# Side-chain replacements in a minibinder against a Bacteroidales repressor

The target is a transcriptional repressor from Bacteroidales, or possibly one domain of it. Its site comprises the strands Ile109–Ala114 and Lys120–Gly130, neighbouring loops, and Asp73.

Target sequence: MSAKQSSEEILSSHKLKSTACRKTVLNELLESETAMTEQEIKDVSGNLFDRVTFYRTLRTLEAAGIIHSIILDNNQVKYAISDMRQDTVHSHFHCIKCNEVQCLNDDAIDVKIALPPGFKTQSLDVMINGICNHCN

The starting binder has 86 residues. Its first strand pairs, backbone to backbone, with target residues 120–129, and its fifth with target residues 110–114.

Starting binder: GSIRIIIRERLEDPDGRVVDIRIDVNINFPPDPPDGIIIEIVIHRFLAPGRDAFLYVVIEHDPDPNNPRIRIFIQVVNPEELRRLQ

Modelled complex:
């Protein structure tokens, strides 16, 4: 029983070629419990790709909606897999002590939107900053 | 303990214009919070004349013995729905 899409399945469903760099980046983000900076992804990939190829890969995956960027208050950028269920709400927890960022699920946060007539939500991003259990 | 909640909301108004709203809230709560609702917050948001919305935030301690945690419920509501919640 398979409940998870592989990097190749995700790329195919978004009409993208399955290059080595795209698979590597996606596999790292799919396996990670936390969002990762560009440098963190590059480091765990073993320096297999030059900086330009790596940068283009991140931009391509983000433009396709496969990943999204999370901009912290200090302008640090982290990347995470986007929810394939077409959710306009993105919720994250940032530990200010260890600097890790987690994507929150329905168990941790519940967001409901009812706007006045004529208004539509394009996106809603929630960032919870605190100290995680491991740093407490 | 304390937490900081930052909400960035991007809306499309009836004329198709994009409106960006940022809400930045700092919350202090006891280090050993009781079970259930700890904090209930209502934030009035003025979107346009005659077009009000409210941010309703509930912070709750979930005492699941296997995974105790703080849970956060966020609702953006119109005035009619806010009255029902209160």
């Amino acid at each position: 029983m398979s409940a998870k899409q592989s990097s190749e399945e995700i790329l195919s469903s978004h009409k993208l070629k399955s290059t080595a760099c795209r698979k590597t980046v996606l596999n790292e983000l799919l396996e990670s419990e936390t969002a990762m900076t560009e440098q963190e992804i590059k480091d765990v990939s073993g320096n297999l790709f030059d900086r330009v190829t790596f940068y283009r890969t991140l931009r391509t995956l983000e433009a396709a909606g496969i990943i999204h960027s999370i901009i912290l208050d200090n302008n640090q950028v982290k990347y995470a897999i986007s929810d394939m269920r077409q959710d306009t709400v993105h919720s994250h927890f940032h530990c200010i002590k260890c600097n890790e960022v987690q994507c929150l699920n329905d168990d941790a946060i519940d967001v409901k939107i009812a706007l006045p007539p004529g208004f539509k939500t394009q996106s809603l991003d929630v960032m919870i900053n605190g100290i995680c259990n491991h740093c407490n | 303990g304390s937490i900081r909640i930052i909400i960035r909301e991007r809306l499309e108004d009836p004329d198709g214009r994009v409106v960006d709203i940022r809400i930045d809230v700092n919350i202090n709560f006891p280090p050993d919070p009781p079970d259930g609702i700890i904090i209930e917050i209502v934030i009035h948001r003025f979107l346009a004349p005659g077009r009000d919305a409210f941010l309703y935030v509930v912070i709750e301690h979930d005492p699941d013995p296997n995974n105790p945690r703080i849970r956060i419920f966020i609702q953006v509501v119109n005035p009619e729905e806010l009255r029902r919640l209160q």

All structures and binding effects here are model predictions, which experiments might contradict. Each round makes replacements in the best binder so far, the incumbent.

## Round 1: aspartate 13 to leucine

Relative to the incumbent, aspartate 13 to leucine weakens the predicted interaction. Asp13, in the first strand, rests against target Phe119. Leucine might seem a natural partner for that ring, yet the variant cannot be placed reliably, and the contacts do not explain why.

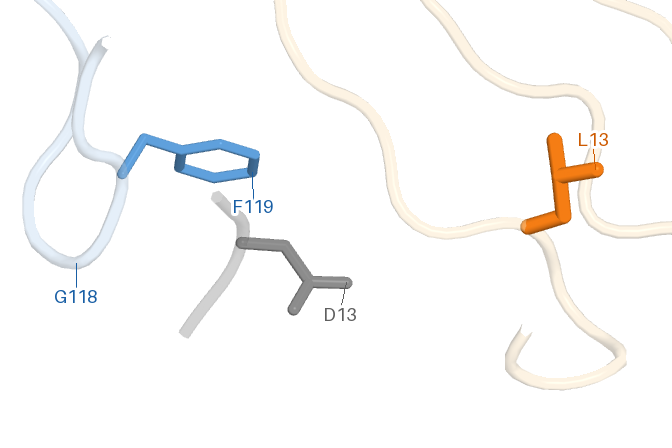
Aspartate 13 to leucine, overlaid on the incumbent's pose near target Gly118 and Phe119, with the old side chain gray, the new orange and target residues blue. Throughout, dashed lines are the polar contacts of just the one model drawn; the text follows the consensus of the predictions, so the two can differ.

## Round 2: arginine 8 to proline, arginine 51 to glutamate

Bearing both replacements, the binder is predicted to bind less strongly. Arg8 pairs its backbone with target Asp125, while Arg51, in a loop, has no lasting contact. Proline lacks the amide hydrogen used in strand pairing, though the uncertain pose could reflect either change.

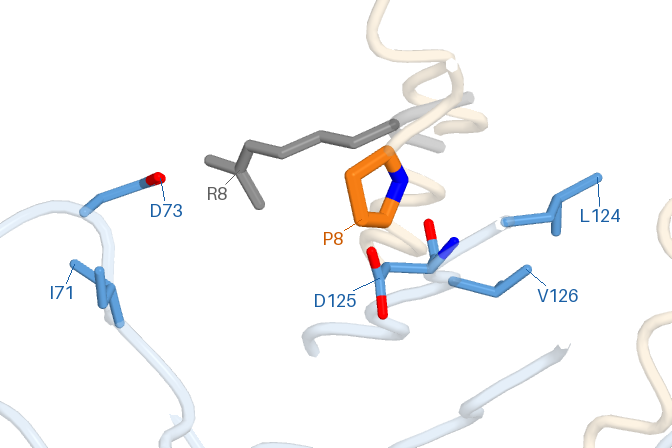
Arginine 8 to proline, overlaid near target Leu124, Asp125 and Val126.

## Round 3: arginine 51 to glutamate

There is reason to expect that glutamate 51 alone weakens binding. The pose becomes unreliable although no steady contact is at stake, so the previous loss cannot simply be assigned to proline.

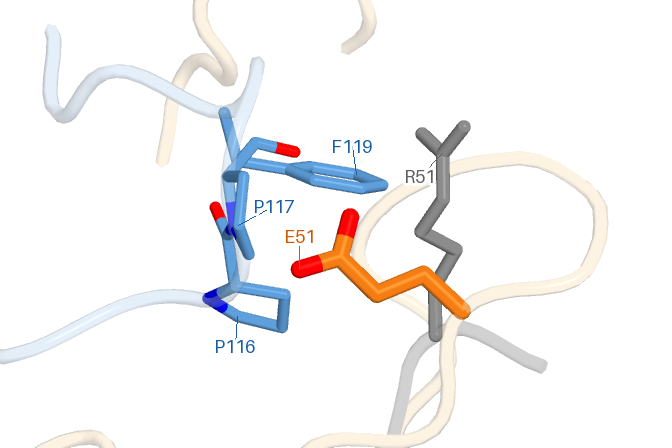
Arginine 51 to glutamate, overlaid near target Pro116, Pro117 and Phe119.

## Round 4: phenylalanine 73 to proline

Modelling suggests that the binder loses affinity with proline 73. Binder Phe73 has no steady target contact, but its fifth-strand neighbours pair with target Asp110 and Lys112. Proline may distort this strand, and no dependable pose emerges.

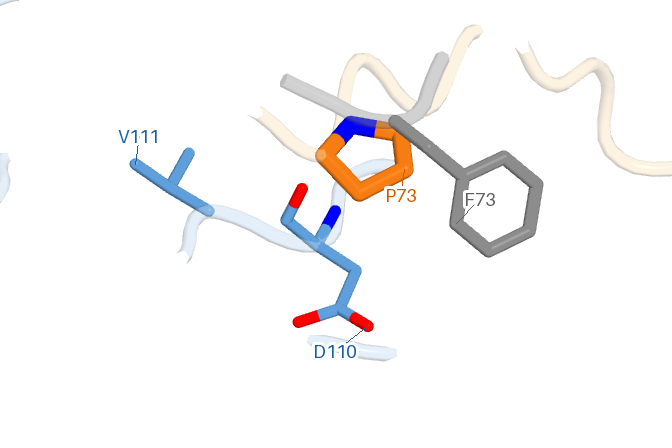
Phenylalanine 73 to proline, overlaid near target Asp110 and Val111.

## Round 5: leucine 11 to alanine, aspartate 13 to asparagine

Together, alanine 11 and asparagine 13 weaken the computed interaction. Binder Leu11 nestles against target Leu115 and Thr121, and Asp13 against Phe119. The variant's placement is doubtful; lost hydrophobic bulk is a plausible cause, but neither replacement is tested alone.

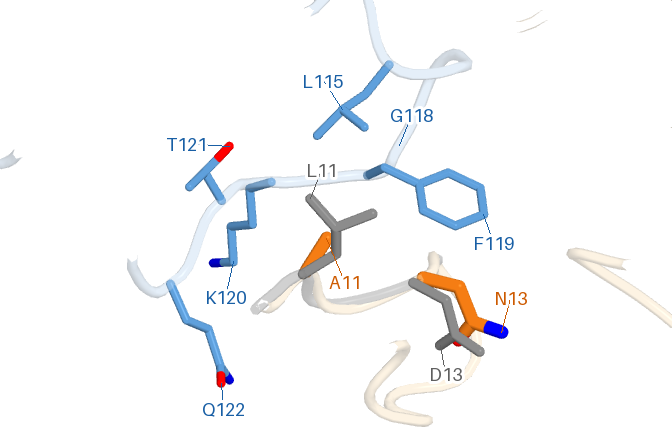
Leucine 11 to alanine and aspartate 13 to asparagine, near target Leu115, Phe119 and Thr121.

## Round 6: phenylalanine 73 to leucine, isoleucine 74 to arginine

With leucine 73 and arginine 74, the binder is expected to bind less strongly, and its position is unresolved. Ile74 pairs its backbone with target Lys112. Arginine brings like charge near that lysine, but losing the ring at binder position 73 may also matter.

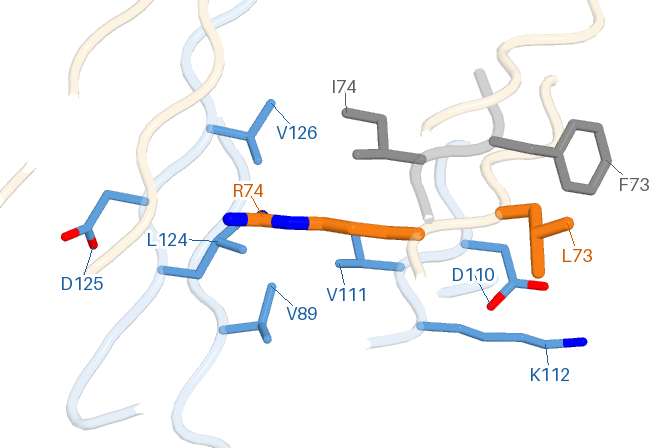
Phenylalanine 73 to leucine and isoleucine 74 to arginine, overlaid near target Asp110, Lys112 and Leu124.

## Round 7: glutamine 75 to arginine

Glutamine 75 to arginine is expected to weaken binding. Gln75, in the fifth strand, has no persistent target contact. Repulsion from nearby target Lys112 is conceivable, but the pose is too uncertain to tell.

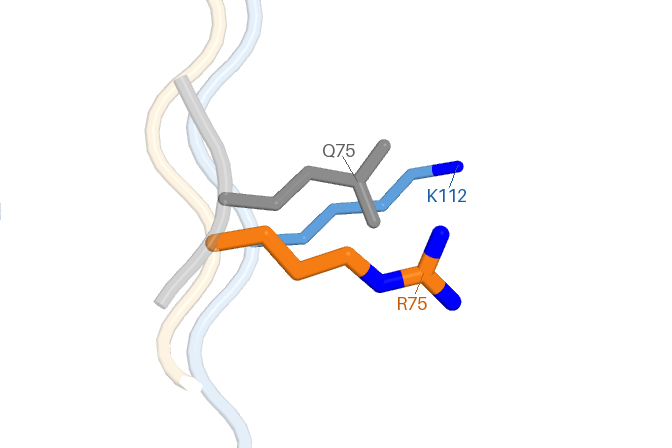
Glutamine 75 to arginine, overlaid near target Lys112.

## Round 8: arginine 22 to tyrosine

In the model, the binder roughly retains its affinity with tyrosine 22. Arg22, in the second strand, forms a salt bridge with target Asp73, while tyrosine finds no steady partner. The bridge appears dispensable, and the incumbent stays.

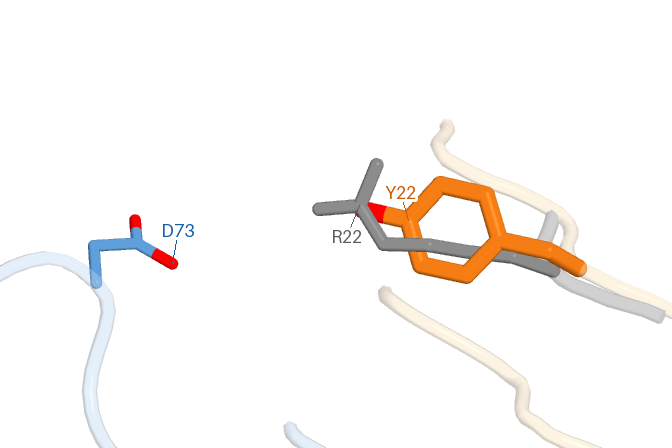
Arginine 22 to tyrosine, beside target Asp73.

## Round 9: isoleucine 7 to asparagine

Relative to the incumbent, asparagine 7 weakens the predicted interaction. Ile7 lies against target Val126. Polar asparagine suits both a strand and a hydrophobic neighbour less well, which may explain why no convincing pose remains.

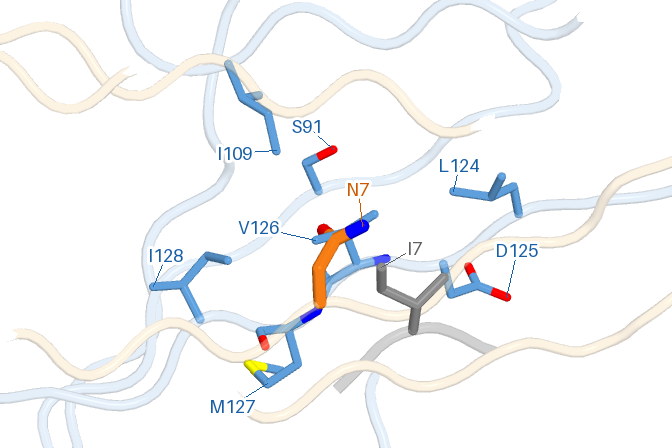
Isoleucine 7 to asparagine, overlaid near target Leu124, Val126 and Ile128.

## Round 10: glutamate 81 to tryptophan

Bearing tryptophan 81, the binder has essentially unchanged predicted binding strength. Neither residue at this helix position engages the target steadily. Binder Glu9 gains contact with target Ile113, but the replacement is not kept.

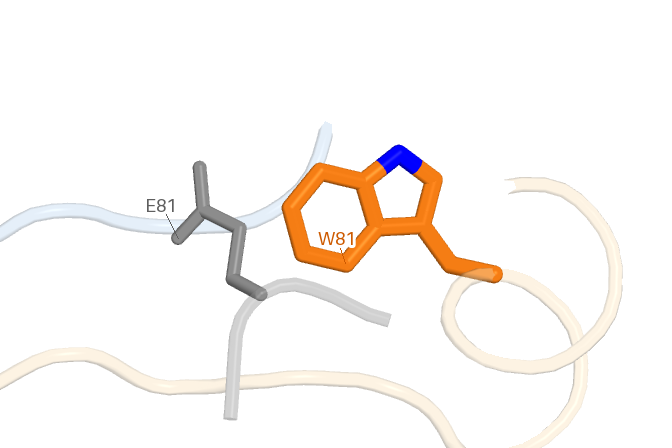
Glutamate 81 to tryptophan, with the old binder overlaid on the new pose and no target residue close enough to draw.

## Round 11: phenylalanine 73 to aspartate

There is reason to expect weaker binding with aspartate 73, which again leaves the pose unsettled. Every variant lacking binder Phe73 has fared worse, suggesting that this strand-favouring aromatic residue helps support the fifth strand.

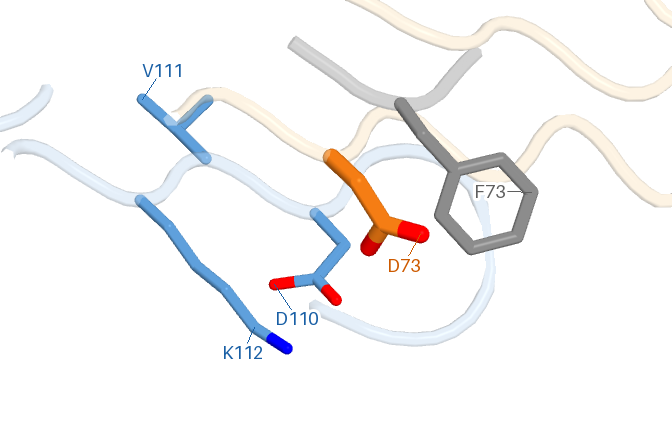
Phenylalanine 73 to aspartate, overlaid near target Asp110, Val111 and Lys112.

## Round 12: arginine 4 to glutamate, phenylalanine 29 to tyrosine

Modelling suggests that the binder gains affinity with glutamate 4 and tyrosine 29, and this variant becomes the incumbent. Glu4 gives up arginine's salt bridge to target Asp73 but keeps the backbone pairing with target Asn129 and also hydrogen-bonds to that residue. Position 29, in the second strand, has no steady contact before or after.

Elsewhere, binder Arg69 gains a hydrogen bond to the backbone of target Asp106, and Ile7 loses contact with target Val126. These shifts do not clearly explain the gain, and neither replacement can be credited alone.

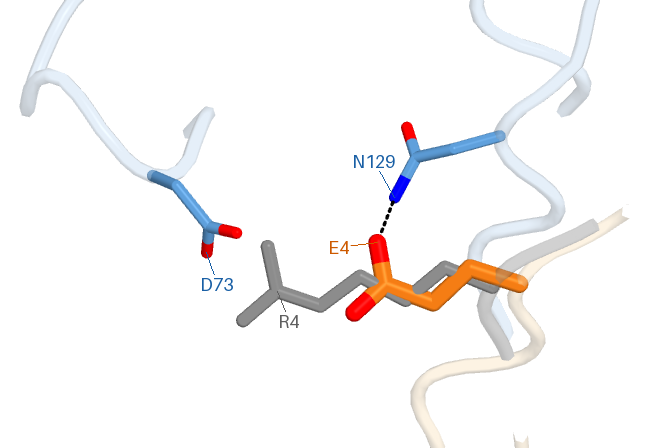
Arginine 4 to glutamate, near target Asp73 and Asn129.

## Round 13: glutamate 4 to tyrosine, glutamate 9 to lysine

Relative to the new incumbent, tyrosine 4 with lysine 9 makes the predicted interaction far weaker, with no trustworthy pose. Glu4 had hydrogen-bonded to target Asn129, and Glu9 lay against target Leu124. Either change, or the combined loss of negative charge, could be responsible.

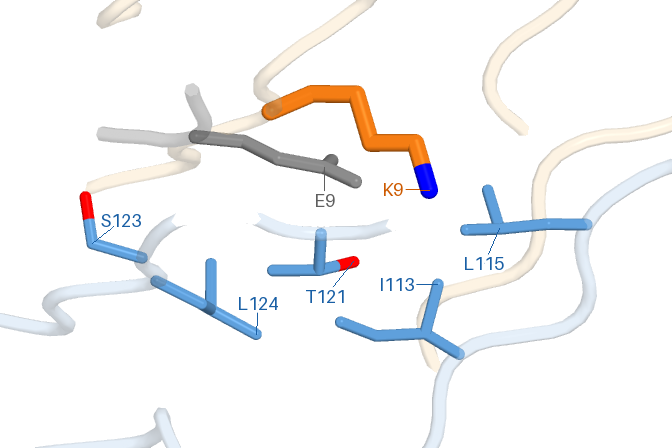
Glutamate 9 to lysine, overlaid near target Ile113, Thr121 and Leu124.

## Round 14: arginine 69 to glutamate

Bearing glutamate 69, the binder is predicted to bind less strongly. Arginine's hydrogen bond to the backbone of target Asp106 gives way to a glancing contact with target Asp107. This acidic loop probably disfavours another negative charge.

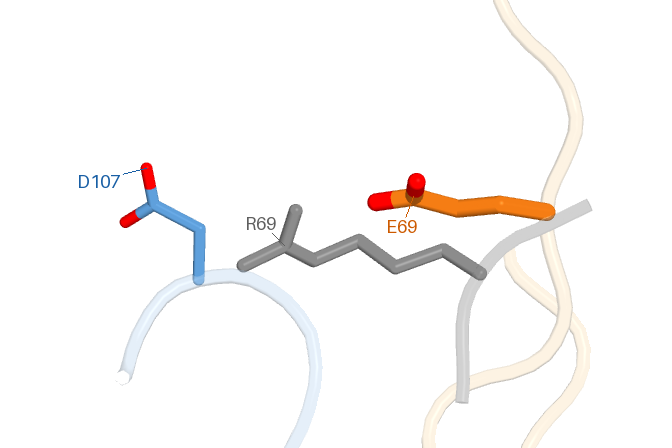
Glutamate 69 near target Asp107, with the old arginine-bearing binder overlaid on the new pose.

## Round 15: glutamate 9 to tyrosine

Glutamate 9 to tyrosine is expected to make binding far stronger, and the variant becomes the incumbent. Where glutamate met only target Leu124, tyrosine lies against Ile113, Thr121 and Leu124 and hydrogen-bonds to Thr121. Binder Leu11 also gains contact with target Phe119. The ring probably suits this largely hydrophobic patch better than a charge does, while the hydroxyl offers threonine a polar partner.

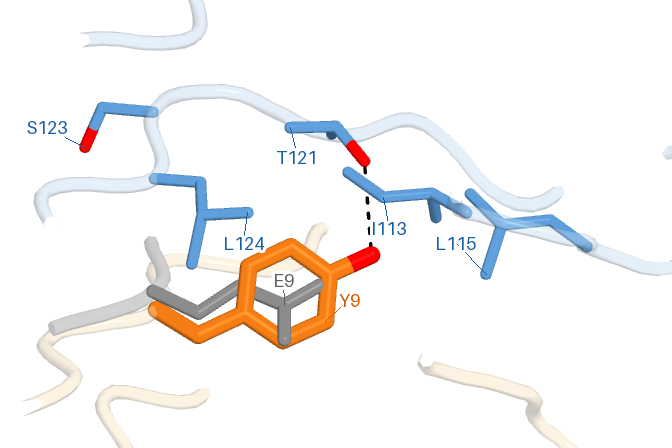
Glutamate 9 to tyrosine, among target Ile113, Thr121 and Leu124.

## Round 16: proline 14 to asparagine, arginine 69 to isoleucine

In the model, affinity is about the same with asparagine 14 and isoleucine 69, and neither is kept. The loop residue Pro14 contacts target Gly118 and Phe119; asparagine retains only Gly118. Arg69 by now merely brushes the target's acidic loop, as does isoleucine. Both positions seem tolerant, although opposing effects could cancel.

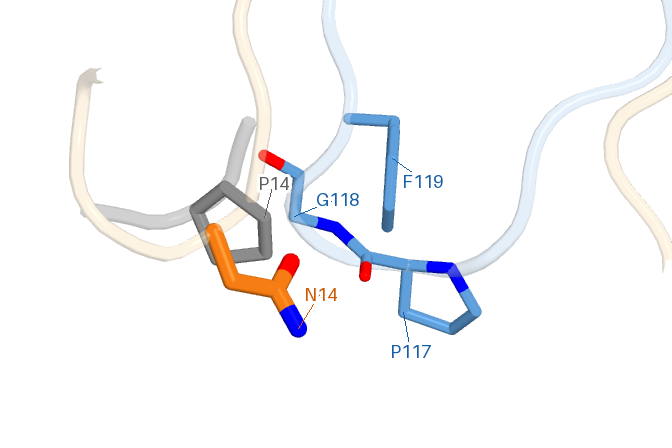
Proline 14 to asparagine, near target Pro117, Gly118 and Phe119.

## Round 17: arginine 10 to methionine

Relative to the incumbent, methionine 10 leaves the predicted interaction neither stronger nor weaker, and is not adopted. Packing against target Gln122 disappears, but backbone pairing with Gln122 and Ser123 persists, suggesting that the backbone matters most here.

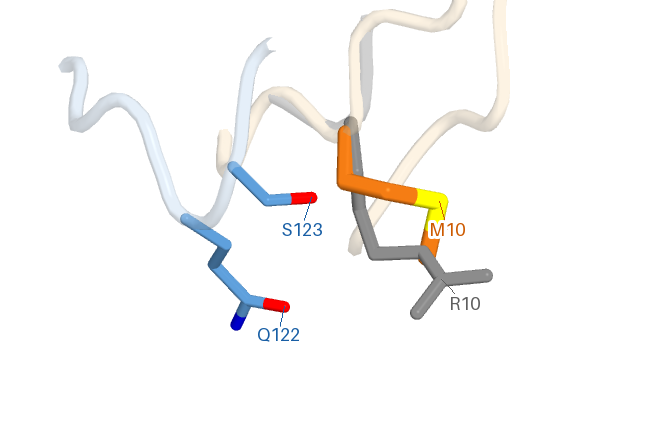
Arginine 10 to methionine, beside target Gln122 and Ser123.

## The resulting design

The best design comes from round 15 and carries Glu4, Tyr9 and Tyr29. Its interface is confidently modelled, and its predicted binding is far stronger than at the start.

Final binder: GSIEIIIRYRLEDPDGRVVDIRIDVNINYPPDPPDGIIIEIVIHRFLAPGRDAFLYVVIEHDPDPNNPRIRIFIQVVNPEELRRLQ

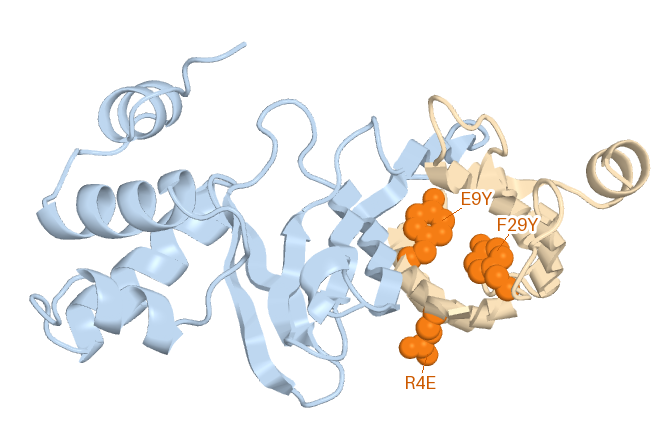
The final complex, with the target pale blue, the binder pale orange and side chains that differ from the start as orange spheres.

## What this target wants

The predictions favour paired strands along both edges of the site: binder positions 4, 6, 8, 10 and 12 against target residues 120–129, and positions 70, 72, 74 and 76 against target residues 108–114. The clearest side-chain preference is tyrosine at binder position 9, covering target Ile113 and Leu124 and hydrogen-bonding to Thr121. Hydrophobic side chains accompany it: binder Leu11 and Val76 meet target Leu115 and Phe119, while Ile70, Ile72 and Ile74 meet target Ile128, Val126 and Leu124, respectively.

Salt bridges to target Asp73 appear optional, and binder Glu4, paired with Tyr29, is favoured despite lying near that like charge. The predictions also support keeping binder Ile7, Asp13, Arg51, Gln75 and Phe73, which ends up against target Lys112, although few alternatives are tested. They disfavour proline within the pairing strands and glutamate at binder position 69, beside the target's acidic loop.